# Mutating a minibinder against Strongyloides major sperm protein

The target was the major sperm protein of Strongyloides.

Target sequence: MENFLLKLKPFDMISFPKPIPGNITSESRLLIKNNGHERVAVKIKCTNNKMFKISPVYSTADVGEARLIRLIFITEHDVPMDGKHHFSIHVVPSPESETVCEAFTSERGKNPLIIRIPIFFEKELNRNNTEDKITYLYNEL

Starting binder: NEELEENIKFAEEMIRREYPENSKRLLKIVKANKHEDVEEVKKMVKKLFPDISDDVLDIADFYLVFLKQKEKAEQ

In silico complex, binder last:
């Protein structure tokens, strides 16, 4: 029943760096690896597909394979201050004989493993202080 | 293959950022052992770098897997 394990880096939050003025995007990366016993299909969703982009949205991983996924914040939007955004990683077993679409429309796709990772935005980087900690815009509001 | 090159460079950049004091040595050791079993390389790395964090060790794991995937794709 729980025959697959998906290793995530990071696993606890996706943190976007402070947008550089003039840049149209801020980017974060998600590493995934299939530590399980069977091939999987992966679909990644977000709470707002106008603010956030995901590349690629769909992927597959055989046992022991790893993928890198680009997570993108569109800097045209104001940084959301409500702390309610996340990415959702949907995972289903997917034999090589089927497409990702077939996997997610199958009976297995009706009950995927879903991993939610909250989204944070870095406030500032203090490059001249050895005691610097990364702070986030809505942390401890 | 371009995607795998990008993945490898990202993992290298993360190692340089998160473990600057030993990144050159770590990258060299992992690359030299890309044909070895992942768990055996991780044991070796922990012995050679006793101060390595679990976060950096995880990145090295991904780096090794990407190196293996690139080699397989080139065959």
């Amino acid at each position: 029943m729980e025959n697959f394990l998906l290793k995530l880096k990071p696993f606890d939050m996706i943190s976007f760096p402070k947008p550089i003025p003039g840049n149209i995007t801020s980017e974060s990366r998600l590493l995934i690896k299939n530590n399980g016993h069977e091939r999987v299909a992966v679909k990644i969703k977000c709470t707002n597909n106008k603010m956030f982009k995901i590349s690629p949205v769909y992927s597959t991983a055989d046992v022991g394979e790893a993928r890198l996924i680009r997570l993108i914040f569109i800097t045209e939007h104001d940084v959301p201050m409500d702390g309610k955004h996340h990415f959702s990683i949907h995972v289903v077993p997917s034999p090589e004989s089927e497409t990702v679409c077939e996997a997610f429309t199958s009976e297995r796709g009706k009950n995927p493993l879903i991993i939610r990772i909250p989204i944070f935005f870095e406030k500032e980087l203090n490059r001249n202080n050895t005691e610097d900690k990364i702070t986030y815009l809505y942390n401890e509001l | 293959n371009e995607e795998l090159e990008e993945n490898i460079k990202f993992a290298e950049e993360m190692i340089r950022r998160e473990y600057p004091e030993n990144s050159k040595r770590l990258l060299k050791i992992v690359k030299a052992n890309k044909h070895e079993d992942v768990e055996e390389v991780k044991k070796m790395v922990k012995k050679l770098f006793p101060d390595i964090s679990d976060d950096v060790l995880d990145i090295a794991d991904f780096y090794l897997v990407f190196l293996k995937q690139k080699e397989k794709a080139e065959q």

All structures and outcomes here were predicted by a model rather than measured, so real binding may differ.

## Trial 1: D55S and F66Q

In the binder's fourth helix, D55 formed a salt bridge with target K9, and F66 rested against target L31, A66 and R67. Together, the mutations were predicted to impair binding severely, leaving the starting design as the running best.

The variant could not be placed reliably on the target. Losing an aromatic contact, a charge pair or both could explain that.

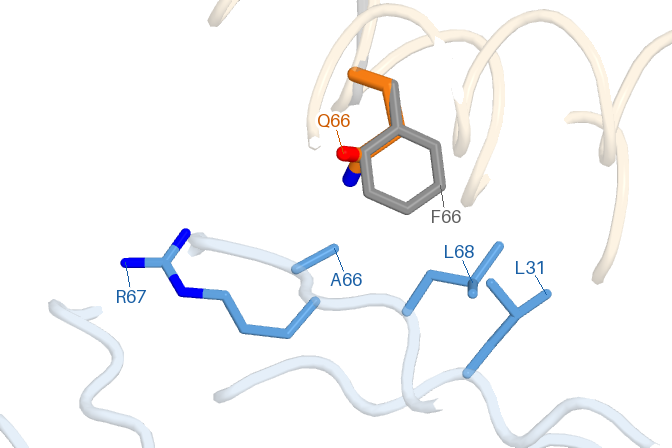
F66Q overlaid on the earlier pose, with the old side chain gray, the new one orange, and target L31, A66, R67 and L68 blue. Here and below, any dashes link polar atoms that lie close in one sampled model; the discussion ignores those that don't recur across predictions.

## Trial 2: E18M and I59L

E18, in the binder's first helix, had no stable contact with the target, while I59 touched target K9. Predicted affinity increased, and this variant became the running best.

M18 reached target I134, and L59 grazed target L31 and Y138. Binder F10 and E13 also picked up target L141, and binder M14 gained target L137. The pair probably helped the first helix settle against the hydrophobic face of the target's C-terminal helix.

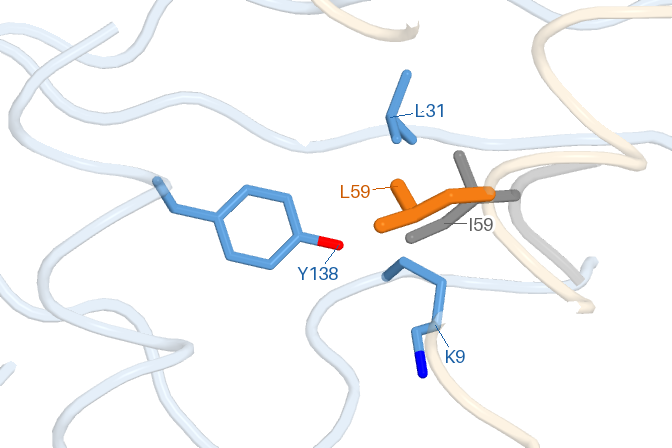
I59L beside target K9, L31 and Y138.

## Trial 3: M14L and D55I

Binder M14 lay against target L137, Y138 and L141, and D55 paired with target K9. The combination was expected to hurt and was dropped.

L14 kept methionine's partners, whereas I55 traded the salt bridge for contact with target T130. The missing charge seemed the likelier cause, though leucine's branched shape may also have mattered.

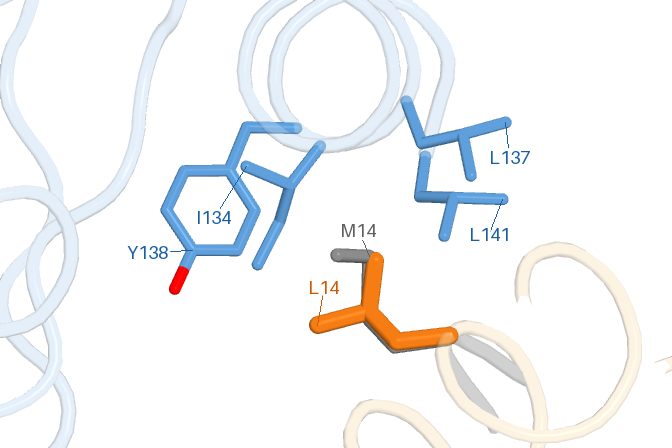
M14L with target I134, L137, Y138 and L141.

## Trial 4: N7M and F62Q

Binder N7 touched target L68, while F62 sat among target K7, K9, L31, I32, K33 and A66. Predicted affinity decreased sharply, so neither mutation was kept.

No dependable binding arrangement emerged. A phenyl ring can cover both hydrophobic residues and the carbon stems of lysines, and glutamine probably could not replace it, although N7M may have contributed.

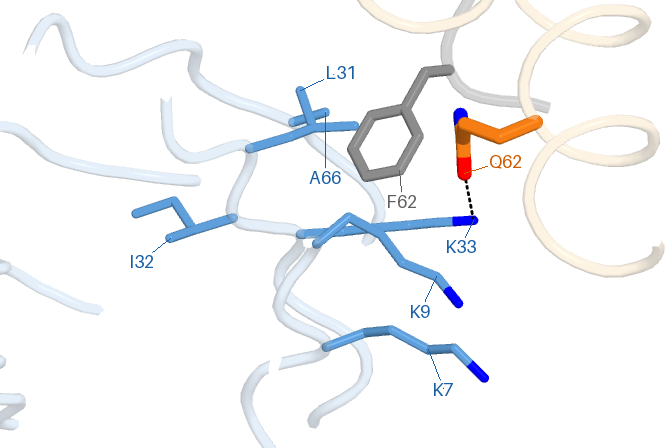
F62Q among target K7, K9, L31, I32, K33 and A66.

## Trial 5: F10W and D55Q

Binder F10 spanned target R29, L31, L68, Y138 and L141, and D55 held its salt bridge to target K9. These mutations were predicted to be strongly deleterious and were discarded.

W10 touched the same residues, while Q55 hydrogen-bonded to target E131 and contacted I134. Target K7 gained a salt bridge from binder D61 but also came near the positive binder K42. Charge repulsion, the lost D55 pairing or tryptophan's bulk could each have been costly.

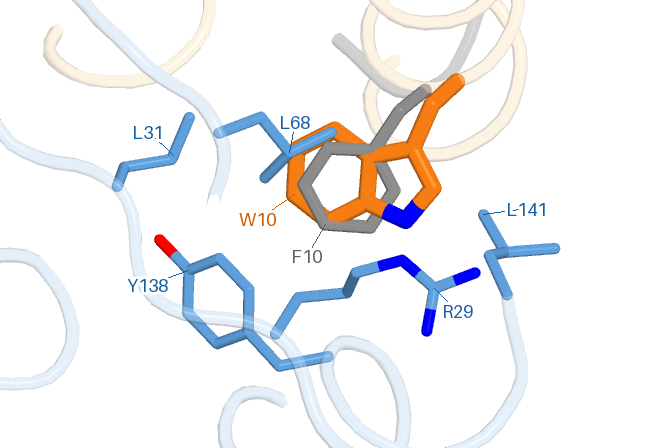
F10W with target R29, L31, L68, Y138 and L141.

## Trial 6: F66K and Q69F

Binder F66 covered target L31, A66 and R67, and Q69 touched target E65 while hydrogen-bonding to the A66 backbone. Replacing both was expected to hurt badly, and the running best stood.

The prediction gave no trustworthy pose. Lysine would put a charge on a largely nonpolar patch, and a phenylalanine side chain cannot make glutamine's hydrogen bond, so either could have been responsible.

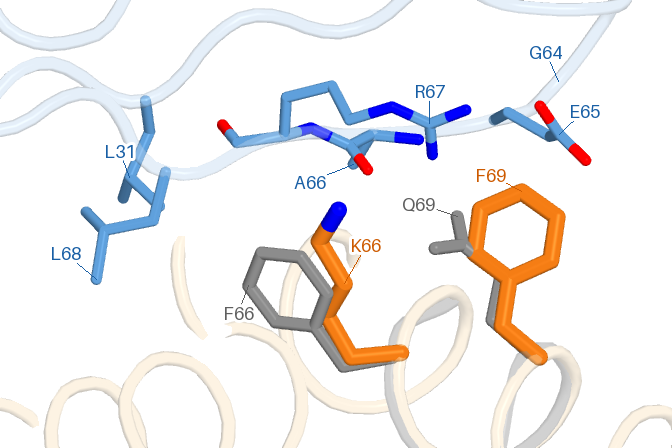
F66K and Q69F overlaid on the earlier pose, near target L31, E65, A66 and R67.

## Trial 7: L59S and D61A

Binder L59 only brushed target L31 and Y138, and D61 formed a salt bridge with target K33. The pair was predicted to impair binding and was set aside.

S59 hydrogen-bonded to target K9, as did binder D55 through a backbone interaction, but A61 had no lasting contact. Binder M14 moved from target L137 toward K9 and L31, while binder F10 and E13 lost target L141. The new bonds apparently did not repay the lost salt bridge and helix packing.

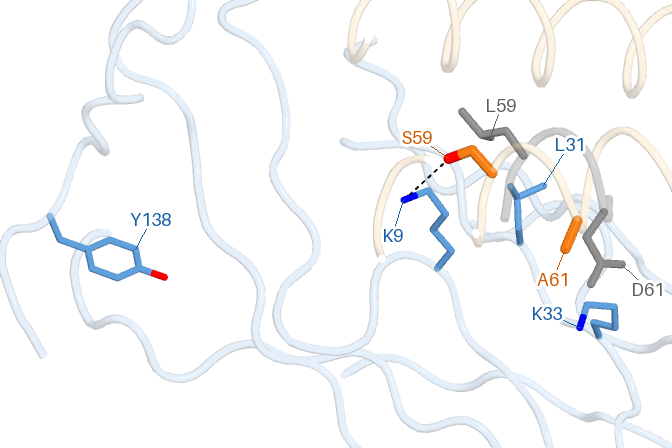
L59S and D61A with target K9, L31, K33 and Y138.

## Trial 8: L59F and F66H

Binder L59 sat at the edge of target L31 and Y138, while F66 pressed on target L31, A66 and R67. A large decrease in predicted affinity left the running best unchanged.

The binder's placement became uncertain. Histidine is aromatic but more polar than phenylalanine and may have suited the patch poorly, or F59 may have crowded the interface.

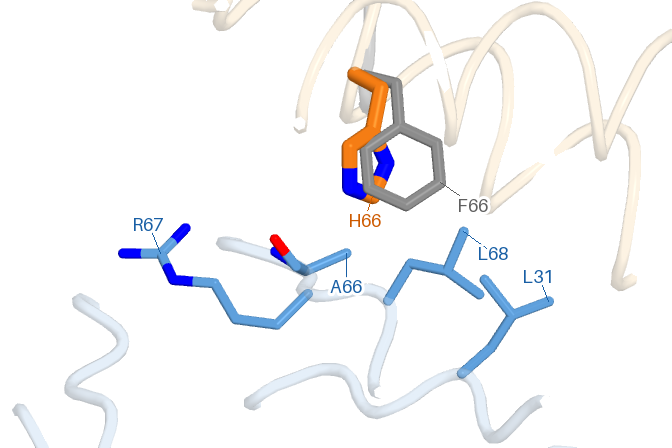
F66H overlaid on the earlier pose, beside target L31, A66, R67 and L68.

## Trial 9: N7S and A11V

In the binder's first helix, N7 contacted target L68, and A11 had no consistent target partner. This combination was predicted to improve binding and was carried forward in the running best.

S7 still touched target L68, V11 reached target L31, and binder M18 added target L137. Valine's extra methyl groups plausibly filled a hydrophobic gap, though its contribution could not be separated from serine's.

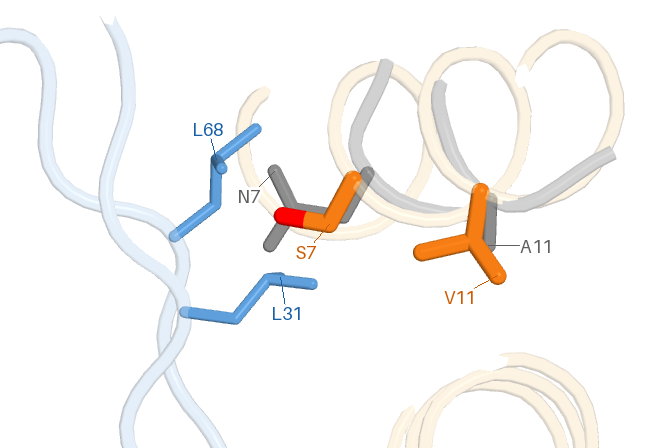
N7S and A11V beside target L31 and L68.

## Trial 10: F10Y and D58E

Binder F10 linked target R29, L31 and L68 with Y138 and L141, while D58 paired with target K7 and K9. The mutations were predicted to be about neutral and were not adopted.

E58 preserved both salt bridges. Y10 retained the strand contacts but lost target Y138 and L141, and binder M14, R17 and M18 shed some packing on the target's helix. The contacts did not explain why these losses cost so little.

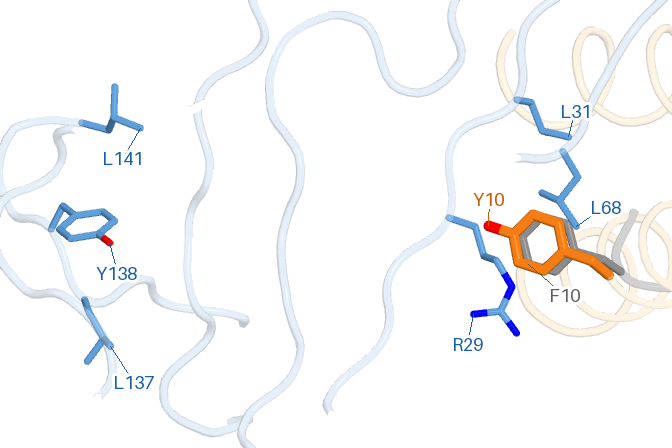
F10Y with target R29, L31, L68, L137, Y138 and L141.

## Trial 11: D61L and F62R

Binder D61 paired with target K33, and F62 nestled between target L31, I32, A66 and the nearby lysines. Changing both was predicted to be highly deleterious, so the running best stayed.

No convincing complex was found. Removing an acid and adding arginine beside target K7, K9 and K33 probably created repulsion, on top of sacrificing the ring's packing.

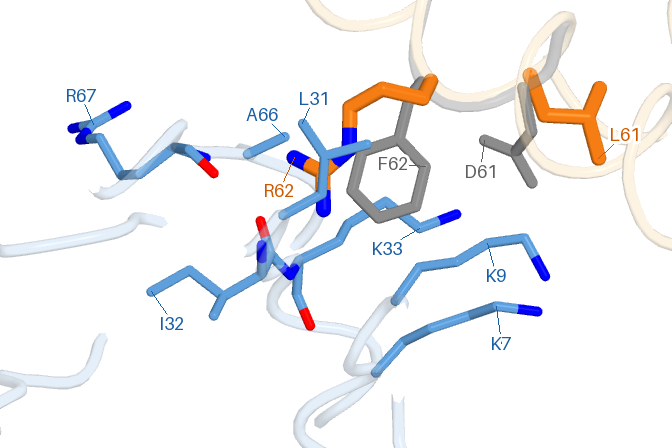
F62R and D61L overlaid on the earlier pose, near target K7, K9, L31 and K33.

## Trial 12: F10Y and F66S

Both binder phenylalanines touched target L31, with F10 also reaching target R29, L68, Y138 and L141, and F66 reaching target A66 and R67. Predicted affinity decreased steeply, and the variant was rejected.

The binder shifted, S66 made no stable contact, and Y10 kept only its strand partners. Packing on the target's helix thinned, and binder R17 approached the like-charged target R127. Since F10Y had been tolerated in trial 10, F66S was the stronger suspect.

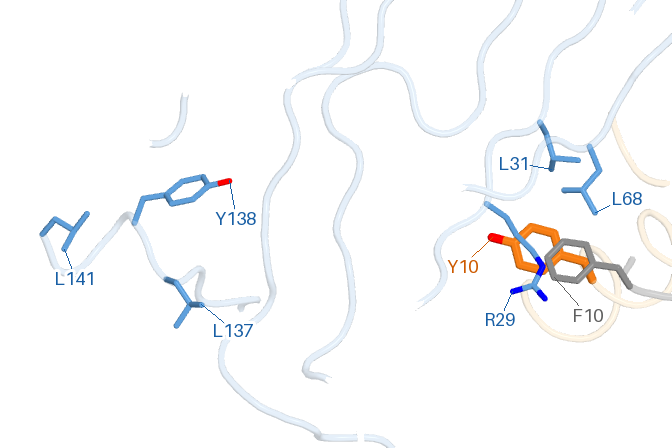
F10Y shown against target R29, L31, L68, L137, Y138 and L141.

## Trial 13: D58E and V65Y

Binder D58 bridged target K7 and K9, and V65 rested on target E65 and A66. The pair was expected to hurt considerably and was not retained.

Both new side chains kept those partners, but the binder moved. Its S7 lost target L68, and its F10 and M14 lost target Y138. Given the earlier tolerance of D58E, the bulky tyrosine may have pushed the binder out of position.

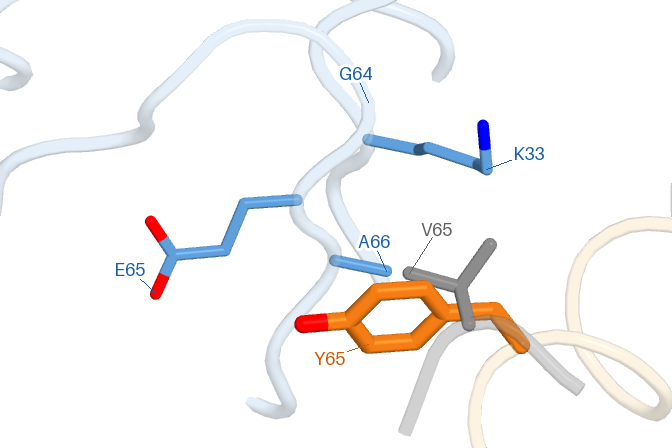
V65Y beside target K33, G64, E65 and A66.

## Trial 14: M14E and V65I

Binder M14 contacted target L137, Y138 and L141, while V65 met target E65 and A66. Predicted affinity hardly changed, and the running best remained.

E14 had no stable contact, and neighboring binder residues lost some packing on the target's helix. I65 added target K33, and binder D55 gained a backbone hydrogen bond with target K9. Either gains offset losses, or those helix contacts were worth little.

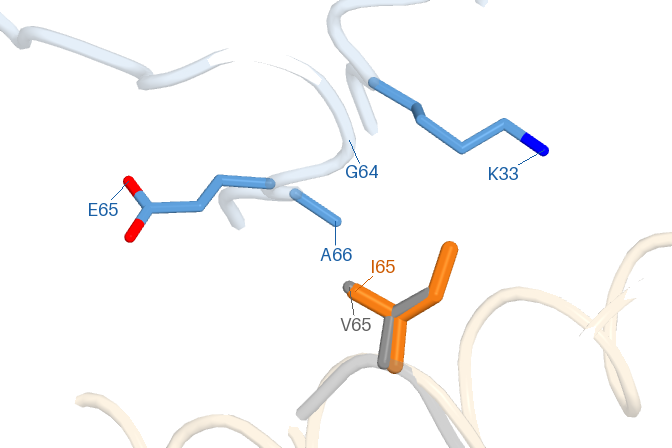
V65I with target K33, G64, E65 and A66.

## Trial 15: E6Y and F10I

Binder E6 skimmed target L68, and F10 stretched from target R29, L31 and L68 to Y138 and L141. The predicted effect was roughly neutral, so neither mutation was taken up.

I10 held only target R29 and L68, and helix contacts again receded, but Y6 lay against target L68 and R70. The new ring may have compensated for the one removed.

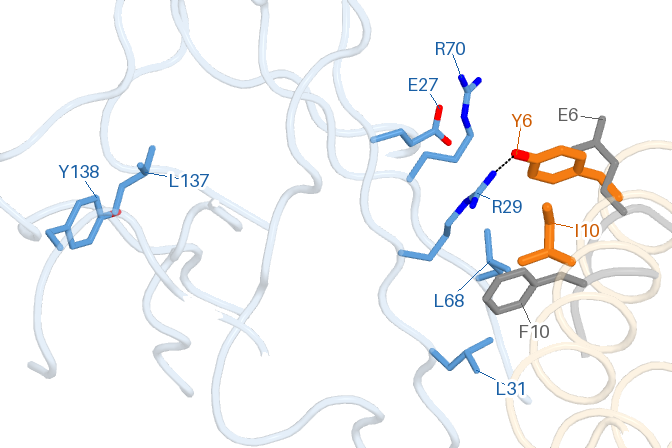
F10I and E6Y near target R29, L31, L68 and R70.

## Trial 16: M14Q and H35G

Binder M14 leaned on target L137, Y138 and L141, whereas H35, in a binder loop, had no regular target contact. The pair was expected neither to help nor to hurt appreciably and was left out.

Neither new residue engaged the target steadily, and binder F10, R17 and M18 lost some helix contacts. Alongside trial 14, this suggested that M14's packing was dispensable.

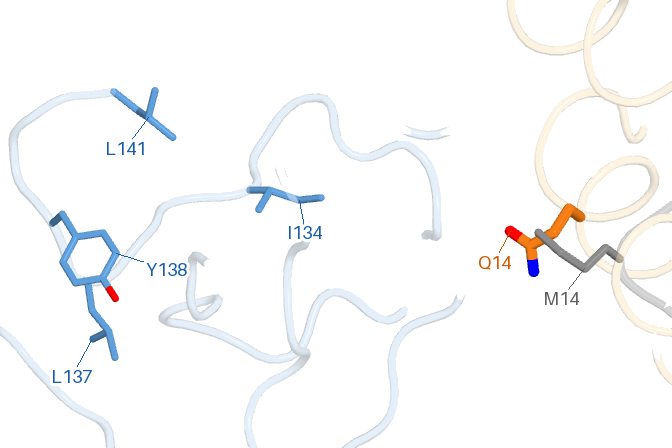
M14Q with target I134, L137, Y138 and L141.

## Trial 17: F66L and Q69D

Binder F66 lay over target L31, A66 and R67, while Q69 touched target E65 and hydrogen-bonded to the A66 backbone. The mutations were predicted to impair binding greatly and were dropped.

The variant had no reliable pose. Leucine may have covered the patch less fully than a flat ring, and aspartate would bring a shorter, negative side chain near target E65.

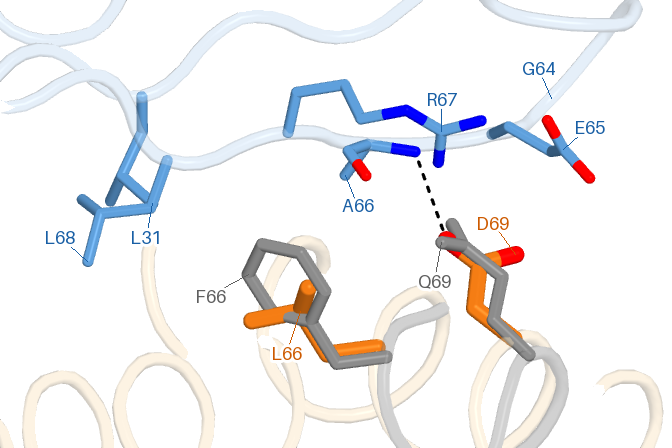
Q69D and F66L near target L31, E65, A66 and R67.

## Trial 18: M18I and D58E

Binder M18 touched target I134 and L137, and D58 paired with target K7 and K9. Predicted affinity stayed about level, and the running best was kept.

Both replacements preserved those contacts, although binder D55 stopped packing against target K9. Conserving hydrophobicity at one site and negative charge at the other appeared sufficient.

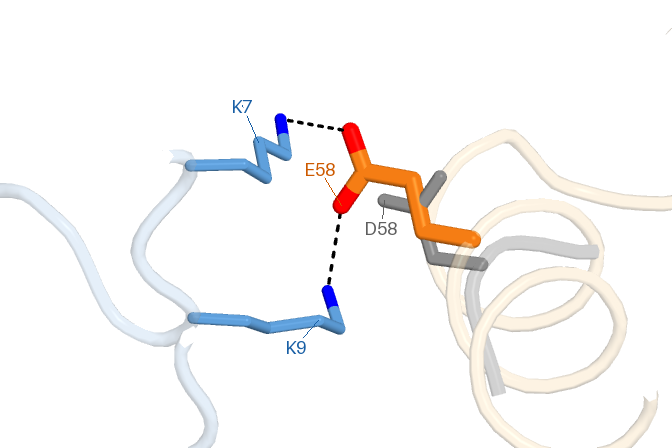
D58E beside target K7 and K9.

## The overall best design and what the predictions favored

The best design came from trial 9 and carried N7S, A11V, E18M and I59L. Its interface was confidently modelled, and its predicted affinity exceeded that of the start.

Final binder: NEELEESIKFVEEMIRRMYPENSKRLLKIVKANKHEDVEEVKKMVKKLFPDISDDVLDLADFYLVFLKQKEKAEQ

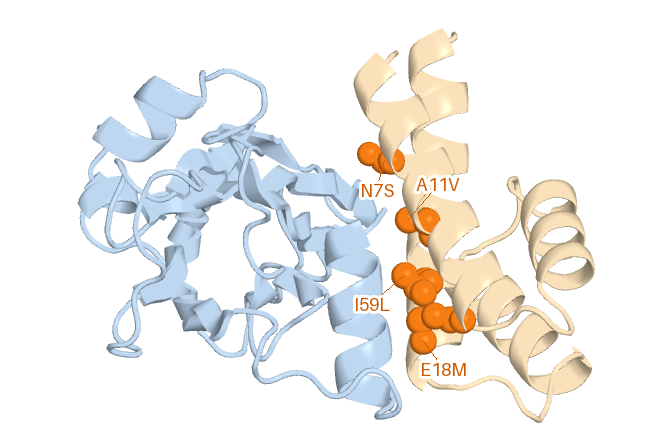
The final complex, with the target pale blue, the binder pale orange and the mutated side chains as orange spheres.

Above all, the predictions favored phenylalanines at binder positions 62 and 66, over the target strands around L31 and A66. Every variant replacing either fared far worse, although each carried a second mutation. Nearby, they favored glutamine at binder position 69 for the target's backbone, and acids at 55, 58 and 61 facing target K7, K9 and K33. Either aspartate or glutamate appeared acceptable at 58.

On the binder's first helix, the favored arrangement placed S7 on target L68, F10 and V11 on target L31, and a hydrophobic residue at 18 against target I134 and L137, accompanied by L59 on the fourth helix. Binder position 14 tolerated polar residues, and position 10 accepted tyrosine or isoleucine in some pairings.

The predictions argued against removing the fourth helix's rings or interface acids, or adding positive charge beside the target's lysines. More tentatively, they disfavored oversized side chains, such as tryptophan at binder position 10 or tyrosine at 65, where valine or isoleucine fitted.